# Reading a Minibinder Interface on an Acyl-CoA Thioesterase

The target is an acyl-CoA thioesterase from a Clostridiaceae bacterium, a member of an enzyme family that hydrolyzes acyl-CoA thioesters.

Target sequence: MNNETKIAKYIHKVQYYETDQMQIVHHSNYFRFYEEARTAFMESVGLNYDVLEKHGIIIPVTSVSSDYIGVGLYPHELEIQSTIVKYTGVRMTVRYKVYDLMTGELINKGESNHAFVNKEFKPFAMQKEFPEYHQRFLDYTVTPDE

Starting binder, a helical minibinder of 88 residues: GYSDKEVKRYMKNAERELIKAGANPETVEDRLKRARDYYHRKREEIDEEQAEENVEEILGKMLGSPDVPGYEEAREAMLDFIRAVLNQ

Predicted starting complex, target first:
């Protein structure tokens, strides 16, 4: 299985209320697009947040960043690609690329960092307590091309 | 209408003409694959006038200026490609 098969694709239709002026997507909404895409990715691979939380696996966002390369436009459709680029059992990094589907342009890149904690918000051993979930996160984490 | 094989030929021609006109050869193929999928999905909603307007916007993003050498050849190749997808 190569890294290309580990890229999740999510399509978001820009809504008018997401824009500020001249139908341009307000920069803050990219964080919401990342969350929508990441949630869809996790569901597609059997790592649903609600199920994980019922088992006591809580994955808070610890930081998020965005690089604004071009502009998103109403009423275009955007493809948000999500990739888990690092997973250690205690931390996870997800990277995002946003394409305007009508033009093919790469308009935005982002990254979010996450911690794995229990219901008391304390670290725990994912590999030890949830070996099957741990392996699934590993299976969907990209590997460097060397 | 057009077969997958015919659309692929139009796509390769558009790729060639875009690269000649200055498009980034590392990204053009992926952009055209995304366009194929998008325009196929939208084929009942996009008419000829809209396709022409969209191609001009695509060329603006990929090539920057209509004054670059090879622009008209790239434009015609893109239109042929998009039309083939819309009529698949």
């Amino acid at each position: 299985m190569n890294n290309e098969t580990k890229i999740a694709k999510y399509i978001h239709k820009v809504q008018y209320y997401e824009t500020d002026q001249m139908q341009i997507v307000h920069h803050s909404n990219y964080f919401r697009f990342y969350e929508e895409a990441r949630t869809a990715f996790m569901e597609s691979v059997g790592l649903n947040y609600d199920v994980l939380e019922k088992h006591g696996i809580i994955i808070p966002v610890t930081s998020v960043s965005s690089d604004y390369i071009g502009v998103g436009l109403y009423p275009h459709e955007l493809e948000i690609q999500s990739t888990i680029v690092k997973y250690t059992g205690v931390r996870m990094t997800v990277r995002y690329k946003v394409y305007d589907l009508m033009t093919g342009e790469l308009i935005n890149k982002g990254e979010s960092n996450h911690a794995f904690v229990n219901k008391e918000f304390k670290p725990f051993a994912m590999q030890k307590e949830f070996p099957e979930y741990h392996q699934r996160f590993l299976d969907y984490t990209v590997t460097p091309d060397e | 209408g057009y077969s997958d094989k015919e659309v692929k030929r139009y796509m390769k021609n558009a790729e060639r003409e875009l690269i000649k006109a200055g498009a980034n050869p590392e990204t053009v193929e992926d952009r055209l694959k995304r366009a194929r999928d998008y325009y196929h999905r939208k084929r009942e909603e996009i008419d000829e006038e809209q396709a022409e307007e969209n191609v001009e916007e695509i060329l603006g993003k990929m090539l920057g200026s209509p004054d670059v050498p090879g622009y008209e050849e790239a434009r015609e190749a893109m239109l042929d490609f998009i039309r083939a997808v819309l009529n698949q």

The site on the target combines strand residues Ile11, Glu77, Tyr99, Gly104 and Glu105 with loop residues Leu73, His76, Leu101, Met102 and Thr103. It offers nonpolar surface alongside acidic side chains, and the binder faces it with helices 2 and 3.

All structures and binding effects here are inferred by computation, not observed in experiments. Each step edits the best design so far, which we call the template.

## Step 1: K61N

Is the K61N variant expected to bind the target more tightly than the starting design?

Prediction: No, binding is essentially unchanged.

Lys61, on binder helix 3, rests against target Thr103 and forms a salt bridge with target Glu105. Asparagine keeps the packing and replaces the bridge with a hydrogen bond. Elsewhere, binder Arg34 and Glu57 gain hydrogen bonds to target Tyr99 and His76, while binder Tyr39 loses its bond to the target's Met102 backbone. These exchanges may cancel out, and the template stays.

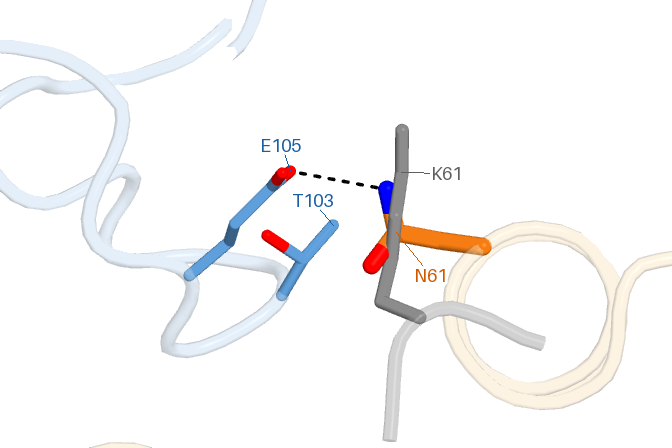
K61N beside target Thr103 and Glu105, with the old side chain gray, the new one orange and the target's residues blue. Throughout, dashed lines are the polar contacts of just the one model drawn; a bond that most other predictions lack is treated as absent in the text.

## Step 2: K61I

Would the K61I variant be a stronger or a weaker candidate for binding the target?

Prediction: Weaker, it seems.

Isoleucine has neither lysine's charge nor asparagine's amide, so its side chain cannot bond with target Glu105. The variant cannot be placed reliably on the target, but the loss of that polar partner is a plausible cause. We keep the template.

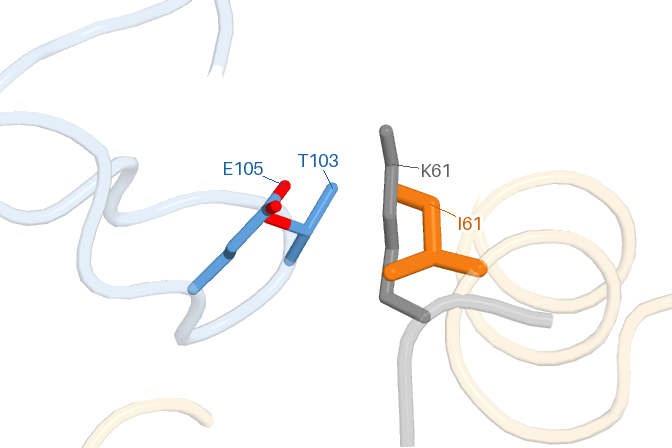
K61I with target Thr103 and Glu105.

## Step 3: R34E

Can you tell whether the R34E variant is modelled to bind less or more avidly than the template?

Prediction: Less avidly.

Arg34, on binder helix 2, lies against target Tyr99. Glutamate is shorter and brings negative charge toward an already acidic site. Either change could hurt, and without a dependable model of the complex we cannot separate them. Arg34 stays.

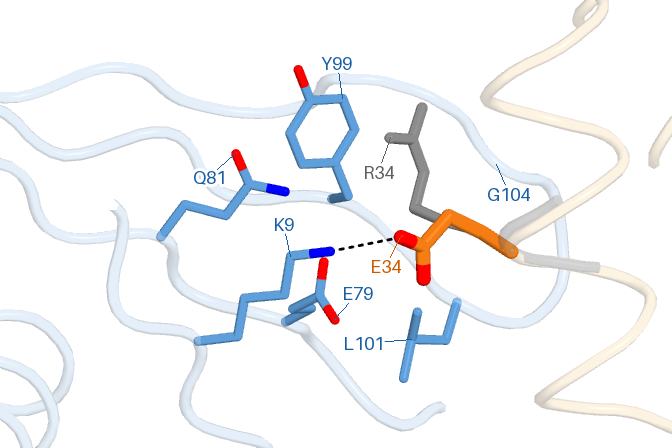
R34E among target residues including Tyr99, Leu101 and Gly104.

## Step 4: A35I

Is the A35I variant computed to bind the target more tightly than the template?

Prediction: Yes, it binds more tightly.

Ala35, on binder helix 2, makes no lasting contact with the target. The larger isoleucine reaches target Thr103, whose methyl group suits a nonpolar neighbor. Binder Glu57 stops touching that threonine, but the new packing appears to outweigh the loss. A35I joins the template.

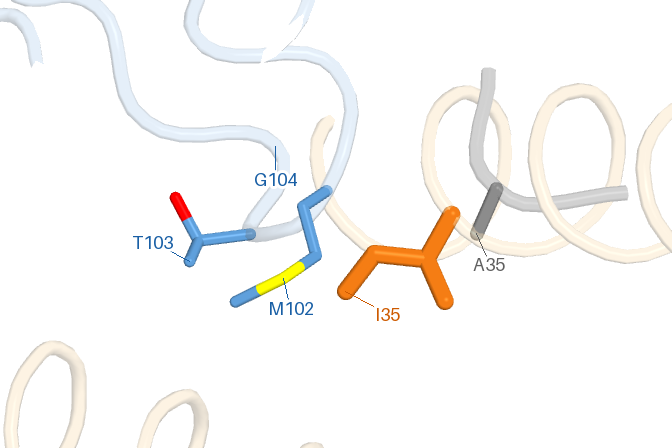
A35I with target Met102, Thr103 and Gly104.

## Step 5: Y38I

Would Y38I make a stronger or a weaker candidate?

Prediction: Far weaker, it seems.

Tyr38, on binder helix 2, lies across target Leu101 and Met102. With isoleucine there, no clear binding arrangement emerges. Being hydrophobic is apparently not enough: a short, branched side chain probably cannot cover the surface that a broad ring does. Tyr38 stays.

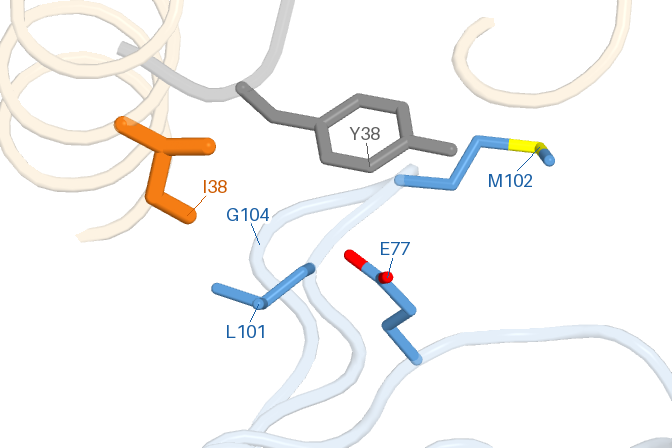
Y38I with target Glu77, Leu101, Met102 and Gly104.

## Step 6: I58L

Should we expect the I58L variant to bind less or more avidly than the template?

Prediction: Less avidly.

At this position on binder helix 3, both side chains press against target Thr103, so the contacts do not explain the result. The two isomers branch at different carbons, and isoleucine's shape may simply fit better. The template keeps Ile58.

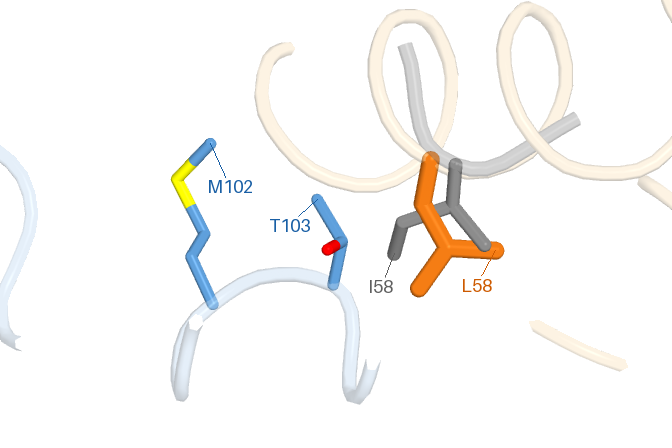
I58L with target Met102 and Thr103.

## Step 7: K61N

With Ile35 now in the binder, is the K61N variant expected to bind more tightly than the template?

Prediction: Yes, it binds more tightly.

In this template, Lys61 bridges to target Glu105 but lacks its earlier packing against target Thr103. Asn61 engages both, touching the threonine and hydrogen bonding to the glutamate. Binder Glu57 also gains a hydrogen bond to target His76. The recovered packing may be why an edit that was neutral in step 1 now helps: its value depends on its surroundings. K61N is carried forward.

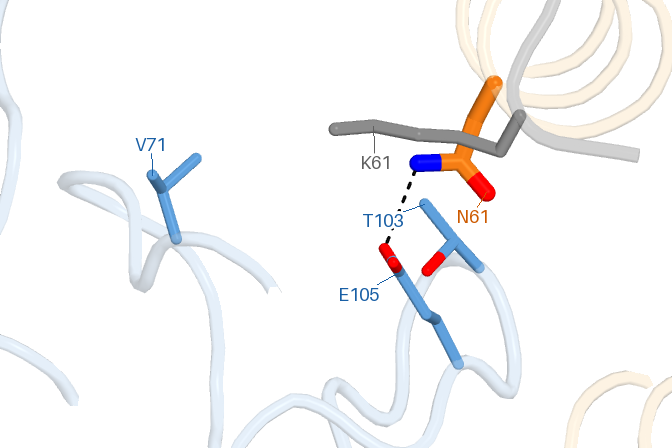
K61N with target Val71, Thr103 and Glu105.

## Step 8: N24D

Would the N24D variant be a stronger or a weaker candidate for binding?

Prediction: Much weaker, it seems.

Asn24 sits in a binder loop with no persistent target contact, yet the aspartate variant yields no trustworthy complex. The contacts offer no explanation, though the added charge might disturb the loop and the helices it positions. The edit is dropped.

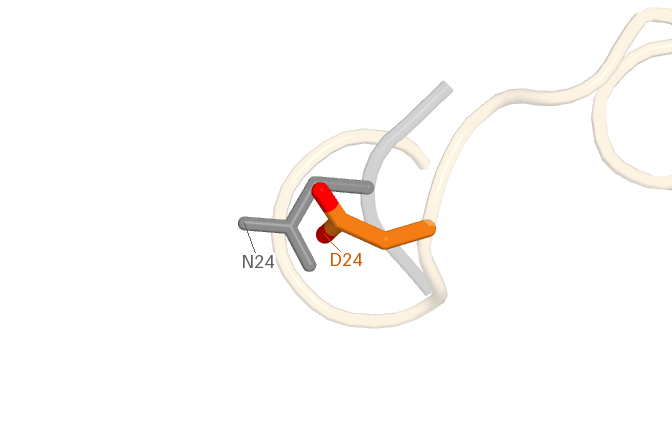
N24D laid onto the earlier design's pose, with no target residue close enough to draw.

## Step 9: E76K

Is the E76K variant modelled to bind less or more avidly than the template?

Prediction: About equally avidly.

Position 76 is on binder helix 4, where neither glutamate nor lysine holds a contact with the target. That probably explains why even a charge reversal matters little. The template is unchanged.

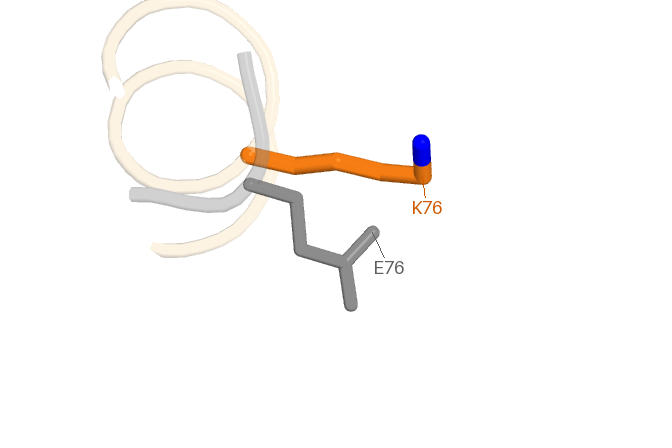
E76K, with no target residue near enough to show.

## Step 10: R31D

Is the R31D variant computed to bind more tightly than the template?

Prediction: No; binding is far weaker.

Arg31, on binder helix 2, hydrogen bonds to the target's Thr103 backbone and lies along Gly104 and Glu105. Aspartate only grazes target Tyr99 and Gly104. Despite some new contacts nearby, binder Ile35 leaves target Thr103, and binder Arg34 and Glu57 lose hydrogen bonds. Aspartate is probably too short, and target Glu105 may repel it. Arg31 stays.

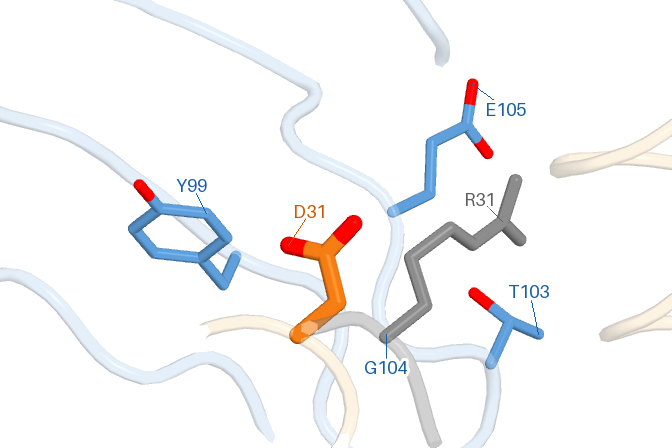
R31D with target Tyr99, Thr103, Gly104 and Glu105.

## Step 11: R31W

Would R31W give a stronger or a weaker candidate?

Prediction: Far weaker, it seems.

Tryptophan keeps arginine's contacts, adding a hydrogen bond to the target's Gly104 backbone and packing against Thr103. Those contacts do not explain the drop. Elsewhere, alongside some gains, binder Glu57 loses target His76 and binder Asn61 loses target Thr103. Together with step 10, this suggests that a long, flexible, positive side chain suits the neighborhood of target Glu105. We keep the template.

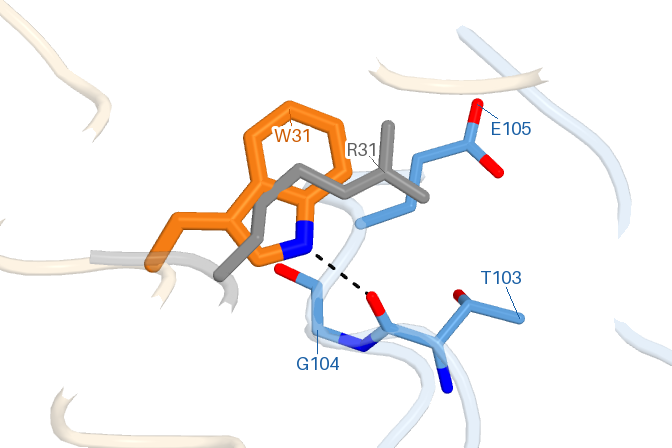
R31W with target Thr103, Gly104 and Glu105.

## Step 12: Y38G and E57F

Should we expect the variant with Y38G and E57F to bind less or more avidly than the template?

Prediction: Much less avidly.

Glycine removes the binder ring that covers target Glu77, Leu101 and Met102, and may loosen helix 2. On helix 3, phenylalanine cannot make Glu57's hydrogen bond to target His76. The variant's placement is uncertain, and we cannot divide the loss between the edits. Neither is kept.

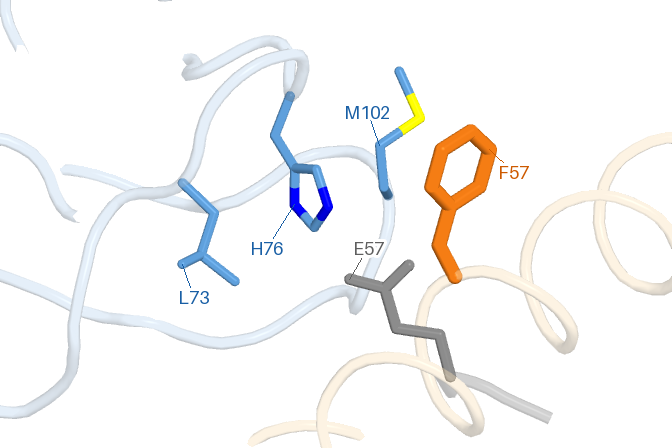
E57F with target Leu73, His76 and Met102.

## Step 13: Y38K

Is the Y38K variant expected to bind more tightly than the template?

Prediction: No; binding is far weaker.

Lysine could in principle pair with target Glu77, but no convincing complex appears. As with isoleucine and glycine, the binder loses the flat ring that meets target Leu101 and Met102, and charge seems to be no substitute. Tyr38 remains.

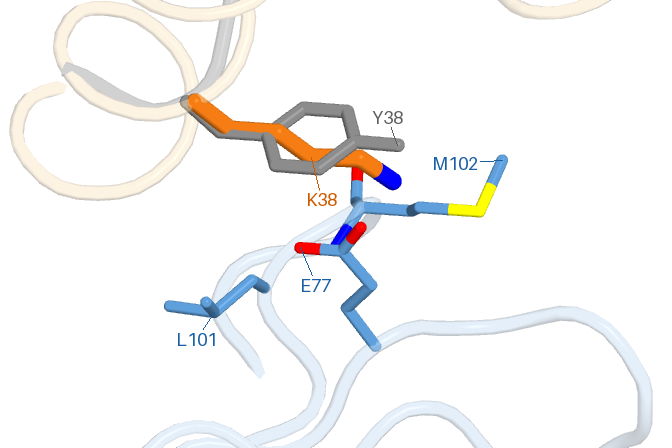
Y38K laid onto the earlier design's pose, with target Glu77, Leu101 and Met102.

## Step 14: N54D and N61K

Would the variant with N54D and N61K be a stronger or a weaker candidate?

Prediction: Weaker, it seems.

On binder helix 3, Asp54 touches target Met102 just as asparagine does. Lys61, however, only brushes target Val71, Leu73, Thr103 and Glu105, giving up Asn61's packing and hydrogen bond. That loss agrees with step 7, but a new charge beside methionine may also cost something. Both edits are dropped.

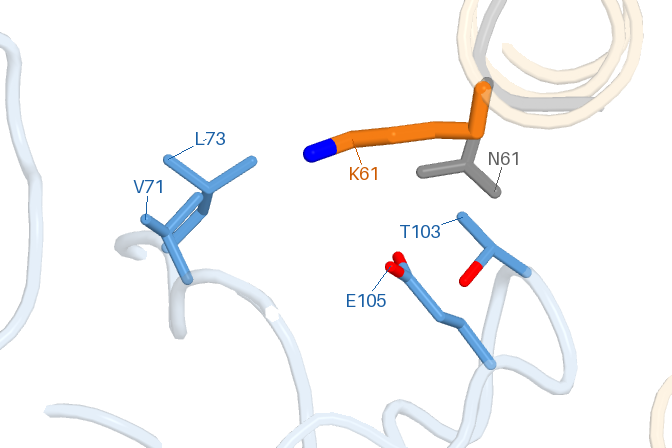
N61K with target Val71, Leu73, Thr103 and Glu105.

## Step 15: Y39Q and E76K

Can you tell whether the variant with Y39Q and E76K is modelled to bind less or more avidly than the template?

Prediction: Much more avidly.

On binder helix 2, Tyr39 and Gln39 alike only skim target Met102, while binder position 76 still holds no target contact. The contacts therefore leave the gain unexplained. E76K alone is neutral on this same template, which points to Y39Q or to the combination, but Y39Q is not tried alone. Both edits join the template.

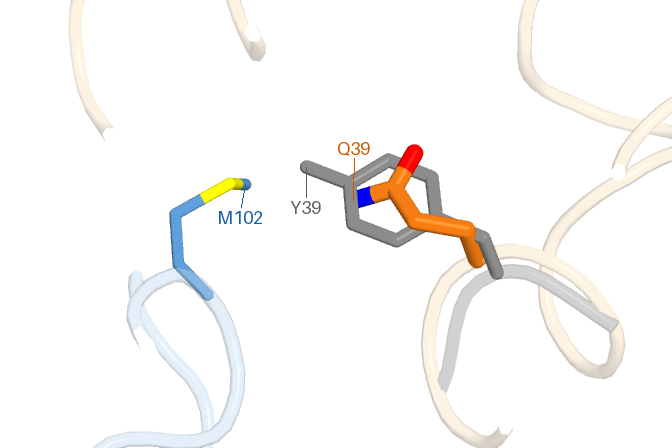
Y39Q with target Met102.

## Step 16: N61Y

Is the N61Y variant computed to bind more tightly than the template?

Prediction: No; binding is far weaker.

Tyrosine keeps the contact with target Thr103 and reaches Leu73, but loses the hydrogen bond to Glu105. As isoleucine suggests in step 2, nonpolar surface at this binder position seems a poor trade for a polar link. Asn61 stays.

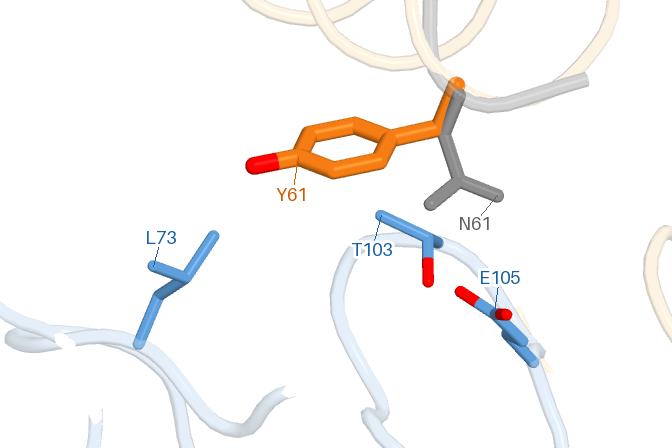
N61Y with target Leu73, Thr103 and Glu105.

## What this target wants

The best design comes from step 15. It carries A35I, Y39Q, K61N and E76K, and is predicted to bind far better than the start.

Final sequence: GYSDKEVKRYMKNAERELIKAGANPETVEDRLKRIRDYQHRKREEIDEEQAEENVEEILGNMLGSPDVPGYEEARKAMLDFIRAVLNQ

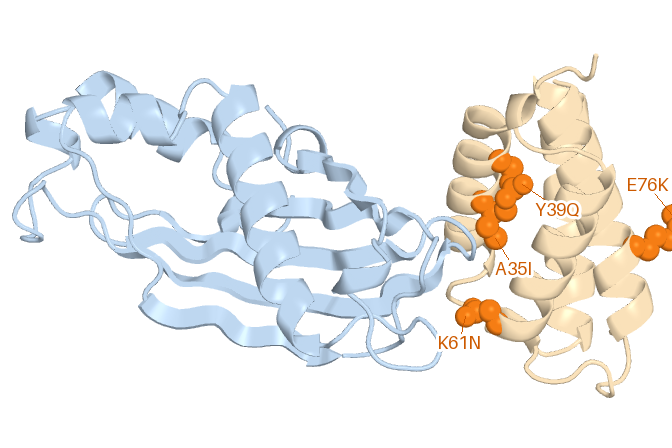
The final complex, with the target pale blue, the binder pale orange and the side chains that differ from the start as orange spheres.

The predictions favor a binder that packs around the target's Leu101 to Gly104 stretch and offers polar partners to the nearby glutamates. On binder helix 2, they favor arginine at 31 for the target's Thr103 backbone, arginine at 34 for Tyr99, isoleucine at 35 for Thr103 and a tyrosine ring at 38 for Leu101 and Met102. Binder Arg41 and Lys42 form salt bridges with target Glu77, though no step tests them.

On binder helix 3, they favor isoleucine over leucine at 58 and a compact amide at 61 for target Glu105. Binder Asn54 and Glu57 rest against target Met102, and Glu57 also bonds to target His76, but neither is edited alone. Binder Asn24, and Gln39 together with Lys76, are favored for reasons the contacts do not show.

The predictions disfavor acidic side chains at binder positions 24, 31 and 34, tryptophan at 31, removal of the ring at 38, and isoleucine or tyrosine at 61.